# Reading a Nanobody Interface, One Replacement at a Time

The target is holo-[acyl-carrier-protein] synthase from candidate division TA06 bacterium, and the binder is a nanobody; each chain is numbered sequentially.

Target sequence: MGITPKAGEEEIQVGIDLVEVGRVQRLIEKWGERFKRRVFTDGEIAFSETLKNKYQSYASRFCAKEALLKAIGTGLSHGVRWKDMEVVDDGRRKPSFSLEGRVAELVGERRVTLSLSHTSEYATAIVILS

Starting nanobody: QVQLQESGGGLVQAGGSLRLSCAASGNIVIILIAGWYRQAPGKEREFVASIDFEDSTNYADSVKGRFTISRDNAKNTVYLQMNSLKPEDTAVYYCAVSFTLFGGRGGGYGYWGQGTQVTVSS

Predicted complex (target, then binder):
């Protein structure tokens, strides 16, 4: 009589990303509103535009979304959209995601944990699906 | 939806040149990273070249100095100029694009073309 694995164990998925703030700034400057409106929600844009260091805010949010895409493993394919991922970070609480659409379906009932860190030059994010 | 259409393949003698094009159409998006891959019969698909939105390029060692990747953002088109072609360059060539910044590191592209045949005769 052997030992069998417990039913229902879920695989933990992790994504990590590192982005230069300056690279995201140049991307936004090159494509303007076309890029911003494709990638960021209205709420994310409105908040970021209130900040002196708005490009750090944009880079952090972009980095967080890239980390989530790495964790789910699909990239931006098969109906996954940037704007279905919203980073909720008003500086008073820990950042988190608000998810909808296909990305919410892919995450399912799993818990999404987000951690962000930055310097003046870099933003990094880790996402854990558990 | 985004569709990628490769063109410019064909039959060419060794030492010759071809220029491949990859036109993106459909729901137009900003291509952050584009790449070319190739697959010969019975072999795994292999990396050839990539280019990012700032025109930073990477090449497989086997094609360095002979192939040049470029792009035209106004036309949503990516190119591969192939010079000094050799019989071992014979393969189906695929373009791929990514709308993320991590797609060009050995894979992770979201969209792929159907491929174009390149045949280099001796």
């Amino acid at each position: 009589m052997g030992i069998t694995p417990k039913a229902g164990e879920e695989e933990i998925q992790v994504g990590i990303d590192l982005v230069e703030v300056g690279r995201v700034q140049r991307l936004i400057e090159k494509w303007g509103e076309r890029f911003k409106r494709r990638v960021f929600t209205d709420g994310e844009i409105a908040f970021s535009e209130t900040l002196k260091n708005k490009y750090q805010s944009y880079a952090s949010r972009f980095c967080a979304k890239e980390a989530l895409l790495k964790a789910i493993g699909t990239g931006l394919s098969h109906g996954v959209r940037w704007k279905d991922m919203e980073v909720v970070d008003d500086g008073r609480r820990k950042p988190s995601f608000s998810l909808e659409g296909r990305v919410a379906e892919l995450v399912g009932e799993r818990r999404v944990t987000l951690s962000l860190s930055h310097t003046s030059e870099y933003a990094t994010a880790i996402v854990i699906l558990s | 939806q985004v569709q990628l259409q490769e063109s410019g393949g064909g039959l060419v003698q060794a030492g010759g040149s071809l220029r491949l094009s990859c036109a993106a159409s459909g729901n137009i998006v900003i291509i952050l990273i584009a790449g070319w891959y190739r697959q010969a019969p019975g072999k795994e698909r292999e990396f050839v070249a990539s280019i990012d939105f700032e025109d930073s390029t990477n090449y497989a060692d086997s094609v360095k100095g002979r192939f040049t990747i470029s792009r035209d953002n106004a036309k949503n088109t990516v190119y591969l100029q192939m010079n000094s072609l050799k019989p071992e360059d014979t393969a189906v060539y695929y373009c791929a694009v990514s709308f993320t910044l991590f797609g060009g590191r050995g894979g992770g592209y979201g969209y792929w073309g159907q491929g174009t045949q390149v045949t280099v005769s001796s």

Structures and binding outcomes here are all computed by a prediction model, not measured, and real binding may differ.

## 1. Ile28 to Leu with Leu32 to Phe

Problem: Both replacements fall in CDR1 of the starting nanobody. Label the variant as gain, loss, or neutral with respect to predicted binding.

Solution: Loss, by prediction, so the starting nanobody remains the running best. There, binder Ile28 makes a backbone hydrogen bond to target Arg38, and Leu32 packs against target Leu27. The model cannot place the variant reliably, so its new contacts are unknown. Phe32 is bulkier than Leu and may fit poorly beside Leu27, but the pair is tested only together.

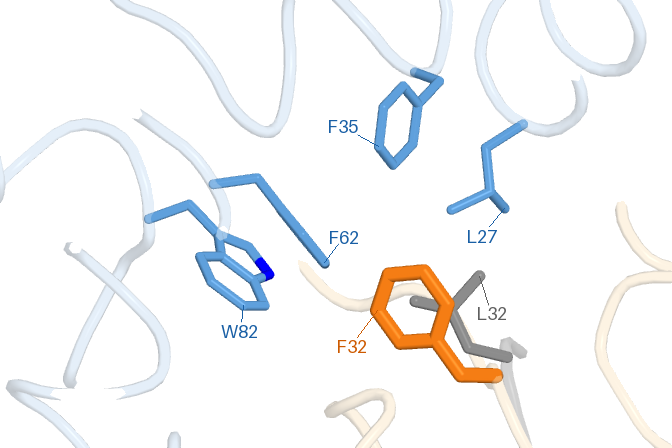
Leu32 to Phe on the binder, with target residues Leu27, Phe35, Phe62 and Trp82; the old side chain is gray, the new one orange and the target blue. Each close-up shows one of several predicted models, with close polar atoms joined by dashes; the discussion ignores those that don't recur across predictions.

## 2. Val29 to Asp with Asp52 to Gln

Problem: One replacement puts an acid into CDR1; the other takes one out of CDR2. Is this design predicted to bind the target more tightly than the running best does?

Solution: Yes, more tightly, according to the model, and both replacements are carried forward. Val29 makes only marginal contact with target Arg38, whereas Asp29 forms a salt bridge with it. At position 52, a salt bridge with target Arg23 becomes a hydrogen bond from Gln. Binder Asn27 also gains a hydrogen bond to Arg38, and Phe53 now packs on Arg26. An acid facing Arg38 is a likely contributor, though the shares of the two replacements are not separated.

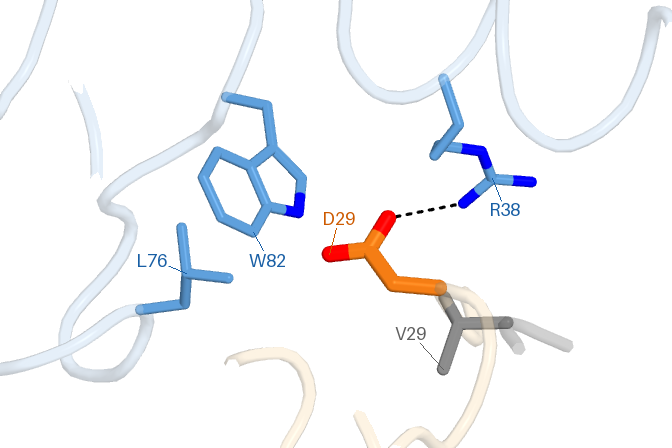
Val29 to Asp on the binder, shown with target residues Arg38, Leu76 and Trp82.

## 3. Leu101 to His with Phe102 to Gln

Problem: Two neighbouring hydrophobic residues in CDR3 become polar. Claim: this variant and the running best are predicted to bind about equally. True or false?

Solution: False; the variant is predicted to bind far worse, and the running best stands. In that design, Leu101 packs on target Arg23 and Phe62 and makes a backbone hydrogen bond to Glu66, while Phe102 packs on Glu66, Leu69 and Lys70. No dependable placement emerges for the variant. Polar side chains probably replace this hydrophobic packing poorly, but which change costs more is unresolved.

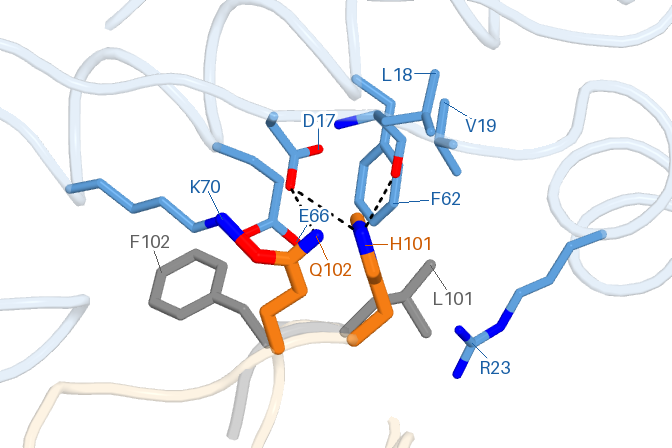
Leu101 to His and Phe102 to Gln on the binder, near target residues Asp17, Leu18, Val19, Arg23, Phe62, Glu66 and Lys70.

## 4. Phe99 to Gly with Gly110 to Arg

Problem: CDR3 loses a large side chain at one position and gains one at another. Does the design lose predicted affinity for the target?

Solution: Yes, a large predicted loss, and neither replacement is kept. Phe99 only grazes target Leu76 and Trp82, and Gly110 does little more with Ser77. Such slight contacts do not explain so large an effect, and the variant's own pose is uncertain. One possibility is that flexible Gly99 and bulky, charged Arg110 disturb the loop itself.

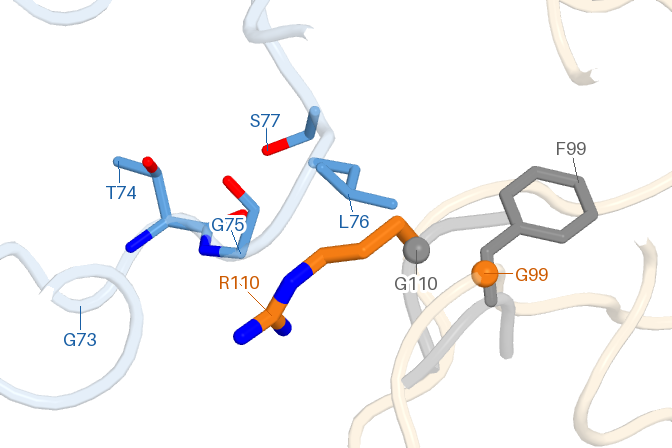
Phe99 to Gly and Gly110 to Arg on the binder, with target residues Gly73, Thr74, Gly75, Leu76 and Ser77.

## 5. Phe53 to Ile with Thr100 to Ser

Problem: A CDR2 aromatic becomes aliphatic, and a CDR3 threonine becomes serine. How would predicted binding shift if the binder took on both?

Solution: It would probably weaken a great deal, so the running best is unchanged. Phe53 packs on target Arg23, Arg26, Leu27 and Trp31, and its backbone hydrogen-bonds to Lys30. Thr100 packs on Leu76 and Trp82. The variant's contacts cannot be read with confidence. Ile53 is hydrophobic but lacks the flat aromatic ring, which may matter beside Trp31 and the arginines; Ser100 also gives up a methyl group.

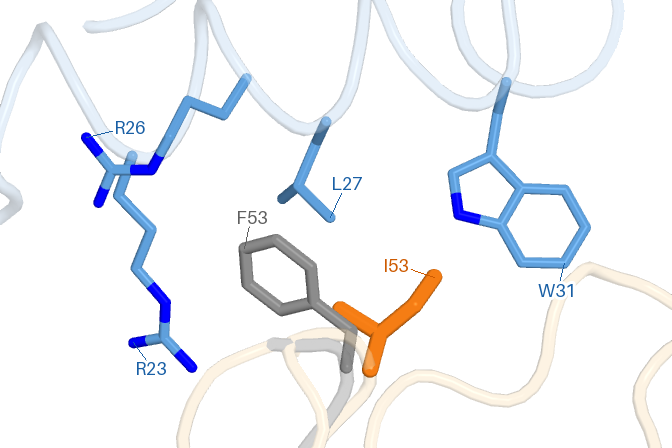
Phe53 to Ile on the binder, with target residues Arg23, Arg26, Leu27 and Trp31.

## 6. Phe53 to Thr with Phe102 to Leu

Problem: Two aromatic residues, one in CDR2 and one in CDR3, give way to smaller side chains. Gain, loss, or neutral for predicted binding?

Solution: Loss, and a large one in the model; both phenylalanines stay. Phe53 covers Arg23, Arg26, Leu27 and Trp31 on the target, while Phe102 covers Glu66, Leu69 and Lys70. With no trustworthy pose for the variant, the likeliest reading is lost aromatic surface at one or both places.

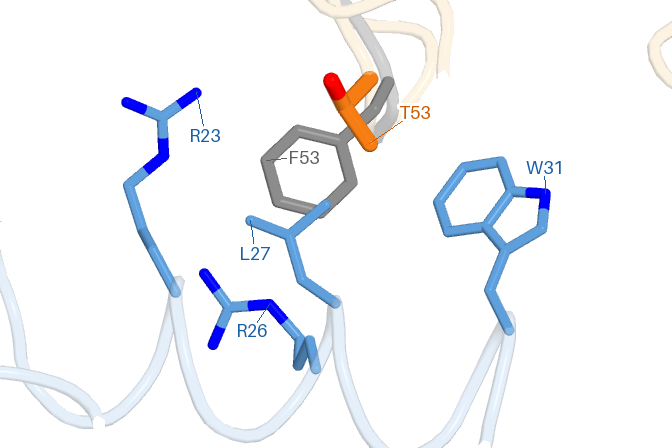
Phe53 to Thr, with the variant laid onto the earlier design's pose, beside target residues Arg23, Arg26, Leu27 and Trp31.

## 7. Ile30 to Phe with Tyr111 to Trp

Problem: CDR1 gains an aromatic ring, and CDR3 exchanges one for a larger one. Is this variant predicted to bind more tightly than the running best?

Solution: Yes, more tightly in the model, and both replacements are carried forward. Ile30 packs on target Trp31, Arg34 and Phe35; Phe30 keeps all three and adds Arg38. Tyr111 sits at the margin of Leu76 and Ser77, while Trp111 packs on Ser77. Binder Leu32 also gains packing on Trp31, although Phe53 loses its backbone hydrogen bond to Lys30. Larger aromatic surfaces probably help, but the two contributions remain mixed.

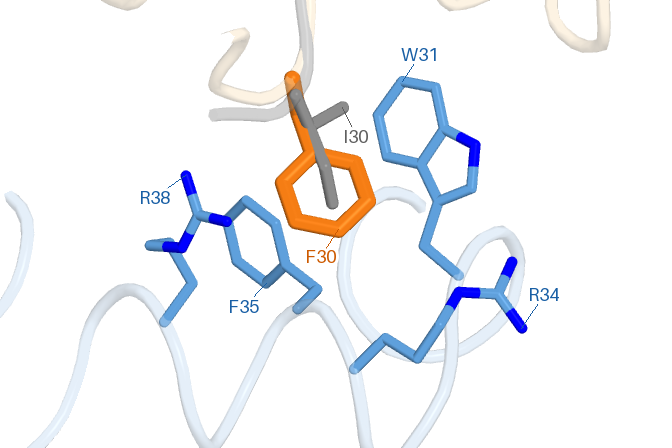
Ile30 to Phe on the binder, with target residues Trp31, Arg34, Phe35 and Arg38.

## 8. Phe99 to Leu with Leu101 to Ile

Problem: Both CDR3 positions stay hydrophobic but change shape. Claim: the variant and the running best are predicted to bind about equally. True or false?

Solution: False; binding is predicted to be far worse, and neither change is adopted. Phe99 still makes only slight contact with target Leu76 and Trp82. Leu101 packs on Leu27 and Phe62 and keeps its backbone hydrogen bond to Glu66. The variant's placement is unclear, and these contacts do not explain the size of the drop. Since hydrophobicity is retained, side-chain shape may be what matters.

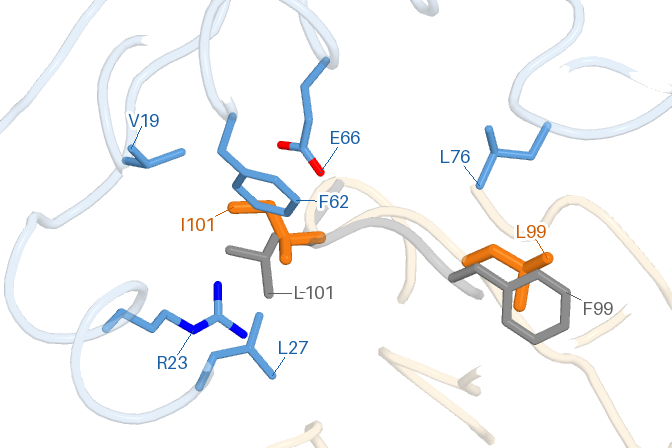
Phe99 to Leu and Leu101 to Ile on the binder, with target residues Val19, Arg23, Leu27, Phe62, Glu66 and Leu76.

## 9. Phe30 to Gln with Leu101 to Val

Problem: CDR1 receives a polar side chain and CDR3 a shorter hydrophobic one. Does the variant lose predicted affinity?

Solution: Yes, much of it is expected to go, and the running best is retained. Phe30 packs on Trp31, Arg34, Phe35 and Arg38 of the target; Leu101 reaches Leu27 and Phe62. What replaces those contacts is uncertain. Gln30 is a poor substitute for an aromatic ring, and Val101 offers less reach than Leu, so either could contribute.

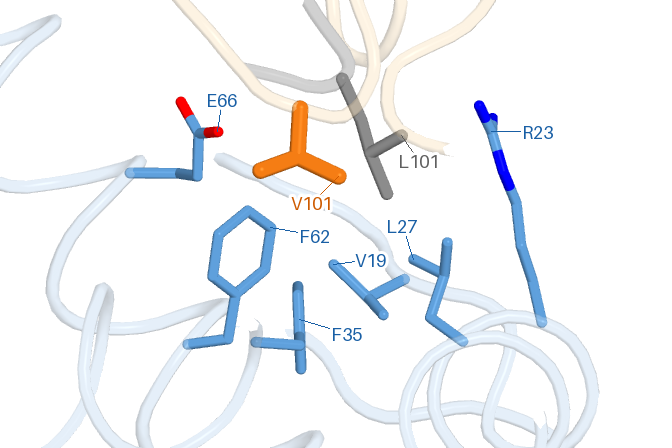
Leu101 to Val on the binder, with target residues Val19, Arg23, Leu27, Phe35, Phe62 and Glu66.

## 10. Phe30 to Leu with Leu101 to Ala

Problem: The same two positions now receive Leu and Ala. How would predicted binding shift?

Solution: It would probably weaken sharply, and the running best holds. Leu30 remains hydrophobic but lacks the ring that Phe30 lays against Trp31, Arg34, Phe35 and Arg38. Ala101 has little side chain left to fill the space by Leu27 and Phe62. The model gives no firm pose, so lost bulk is an inference, and the blame cannot be divided.

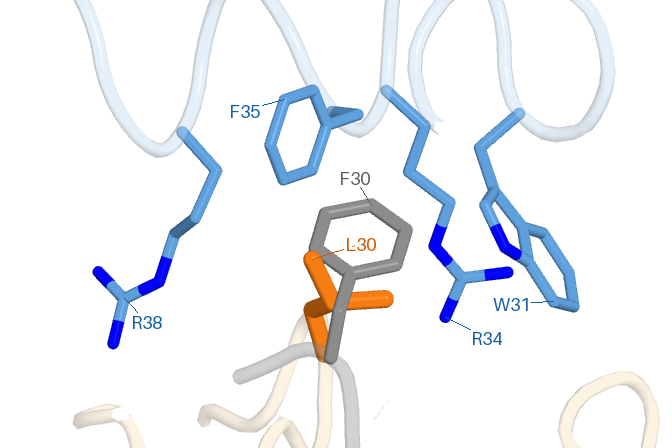
Phe30 to Leu on the binder, with target residues Trp31, Arg34, Phe35 and Arg38.

## 11. Phe30 to Arg with Phe53 to Asp

Problem: Two aromatic residues, in CDR1 and CDR2, become charged. Gain, loss, or neutral for predicted binding?

Solution: Loss, again large by prediction, and both phenylalanines remain. Arg30 would enter a neighbourhood holding target Arg34 and Arg38, where like charges probably repel. Asp53 has opposite charge to nearby Arg23 and Arg26, yet it would give up the aromatic packing there and on Leu27 and Trp31. The variant's actual contacts are unresolved.

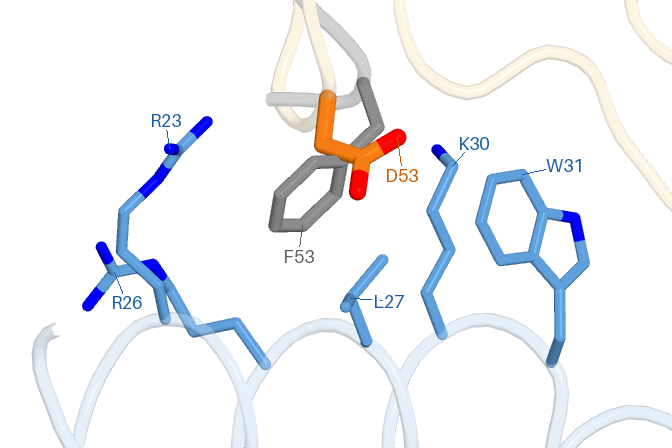
Phe53 to Asp, with the variant laid onto the earlier design's pose, beside target residues Arg23, Arg26, Leu27, Lys30 and Trp31.

## 12. Phe53 to Ser with Trp111 to Ser

Problem: Serine replaces an aromatic residue in CDR2 and another in CDR3. Is this design predicted to bind more tightly than the running best?

Solution: No, far less tightly in the model, so neither serine is kept. Phe53 packs on Arg23, Arg26, Leu27 and Trp31, and Trp111 on Ser77. Serine is small and polar and probably cannot replace either surface. The variant's pose is not dependable, and the two losses are not separated.

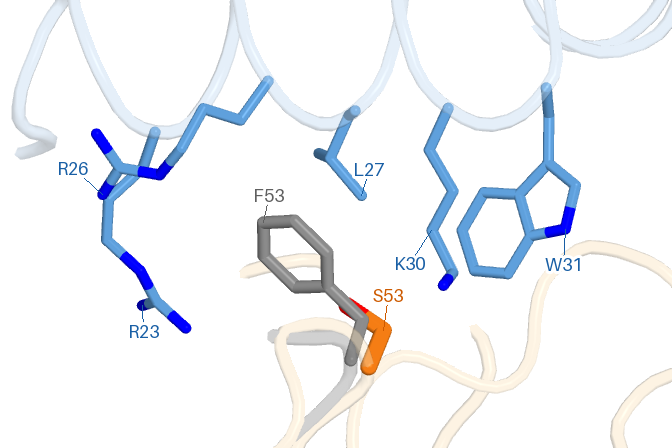
Phe53 to Ser, with the variant laid onto the earlier design's pose, beside target residues Arg23, Arg26, Leu27, Lys30 and Trp31.

## 13. Leu32 to Ile with Leu101 to Phe

Problem: CDR1 takes a close relative of leucine, while CDR3 takes an aromatic ring. Claim: the variant and the running best are predicted to bind about equally. True or false?

Solution: False; the variant is predicted to bind better, and both replacements are carried forward. Ile32 keeps the packing of Leu32 on target Leu27 and Trp31. Phe101 retains Leu27, Phe62 and the backbone hydrogen bond to Glu66, and also packs on Val19, Arg23, Val24 and Glu66. Binder Asp29 gains a salt bridge with Arg34. The wider reach of Phe101 is the likelier source of the gain, though Ile32 is not tested alone.

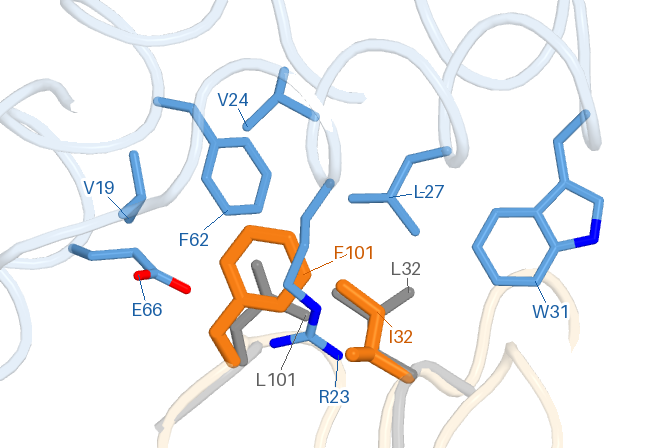
Leu32 to Ile and Leu101 to Phe on the binder, with target residues Val19, Arg23, Val24, Leu27, Trp31, Phe62 and Glu66.

## 14. Phe102 to Trp with Gly110 to Glu

Problem: CDR3 takes on a larger aromatic residue and an acid. Does the variant lose predicted affinity?

Solution: Yes, some affinity is predicted to be lost, and the running best stays. This happens despite new contacts: Trp102 adds packing on target Leu69 and a side-chain hydrogen bond to the backbone of Glu66, while Glu110 packs on Gly75 and Leu76 and hydrogen-bonds to the backbone of Leu76. Meanwhile, binder Thr100 swaps its packing on Leu76 and Trp82 for Glu66. That displacement may offset the gains.

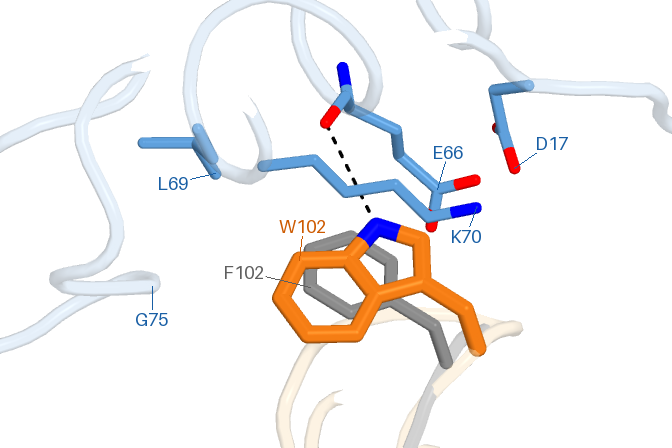
Phe102 to Trp on the binder, with target residues Asp17, Glu66, Leu69, Lys70 and Gly75.

## 15. Phe101 to Leu with Phe102 to Trp

Problem: Leucine returns at position 101, next to a new tryptophan. How would predicted binding shift?

Solution: It would likely weaken, and neither replacement is adopted. Leu101 keeps Val19, Leu27, Phe62 and the backbone hydrogen bond to Glu66, but loses packing on Arg23, Val24 and Glu66. Trp102 adds Leu69. Elsewhere, Asp29 loses its salt bridge with Arg34, and Thr100 shifts from Leu76 towards Glu66. The smaller side chain at 101 probably hurts, though Trp102 may share the cost.

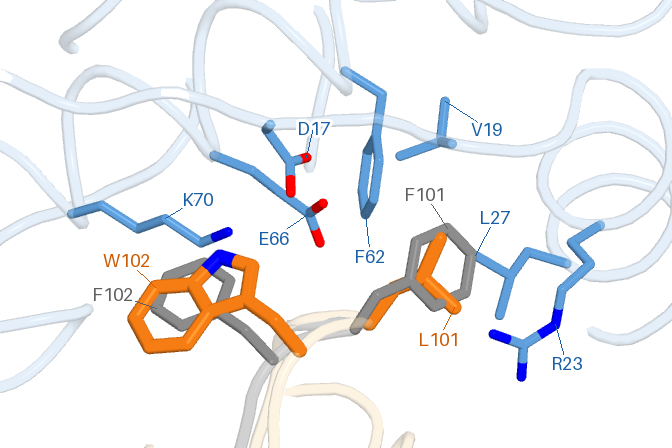
Phe101 to Leu and Phe102 to Trp on the binder, with target residues Asp17, Val19, Arg23, Leu27, Phe62, Glu66 and Lys70.

## The overall best

The best design is the one from the thirteenth problem, predicted to bind far better than the starting nanobody. It carries Val29 to Asp, Ile30 to Phe, Leu32 to Ile, Asp52 to Gln, Leu101 to Phe and Tyr111 to Trp.

Final nanobody: QVQLQESGGGLVQAGGSLRLSCAASGNIDFIIIAGWYRQAPGKEREFVASIQFEDSTNYADSVKGRFTISRDNAKNTVYLQMNSLKPEDTAVYYCAVSFTFFGGRGGGYGWWGQGTQVTVSS

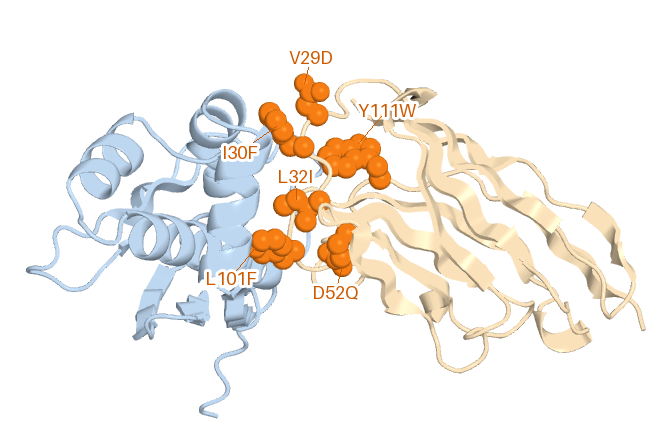
The whole final complex, with the target pale blue, the binder pale orange and the side chains that differ from the start as orange spheres.

## What this target wants from a binder

The predictions favor aromatic side chains on a surface that mixes hydrophobic and positively charged residues. Phe53 belongs over Arg26, Leu27 and Trp31: Ile, Thr, Asp and Ser all accompany large losses. Phe30 suits Trp31, Arg34, Phe35 and Arg38; Gln, Leu and Arg fare badly there. Phe101 appears best around Val19, Leu27 and Phe62, with His, Ile, Val and Ala all in much weaker designs. Phe102 is best left alone, since Gln, Leu and even the larger Trp accompany losses.

Acids suit the arginines: Asp29 pairs with Arg34 in the final model, and Glu54, never varied, with Arg23 and Arg26. Gln52 adds a hydrogen bond to Arg23. Position 32 accepts Leu or Ile, while Phe appears in a weaker design. Near Leu76 and Ser77, Trp111 is favored over Ser, and Thr100, Phe99 and Gly110 are safest unchanged.

The advice, then, is to avoid polar or shortened side chains at the aromatic positions, and positive charge beside Arg34 and Arg38. Every replacement was tried with a partner, so each of these single-position lessons remains an inference.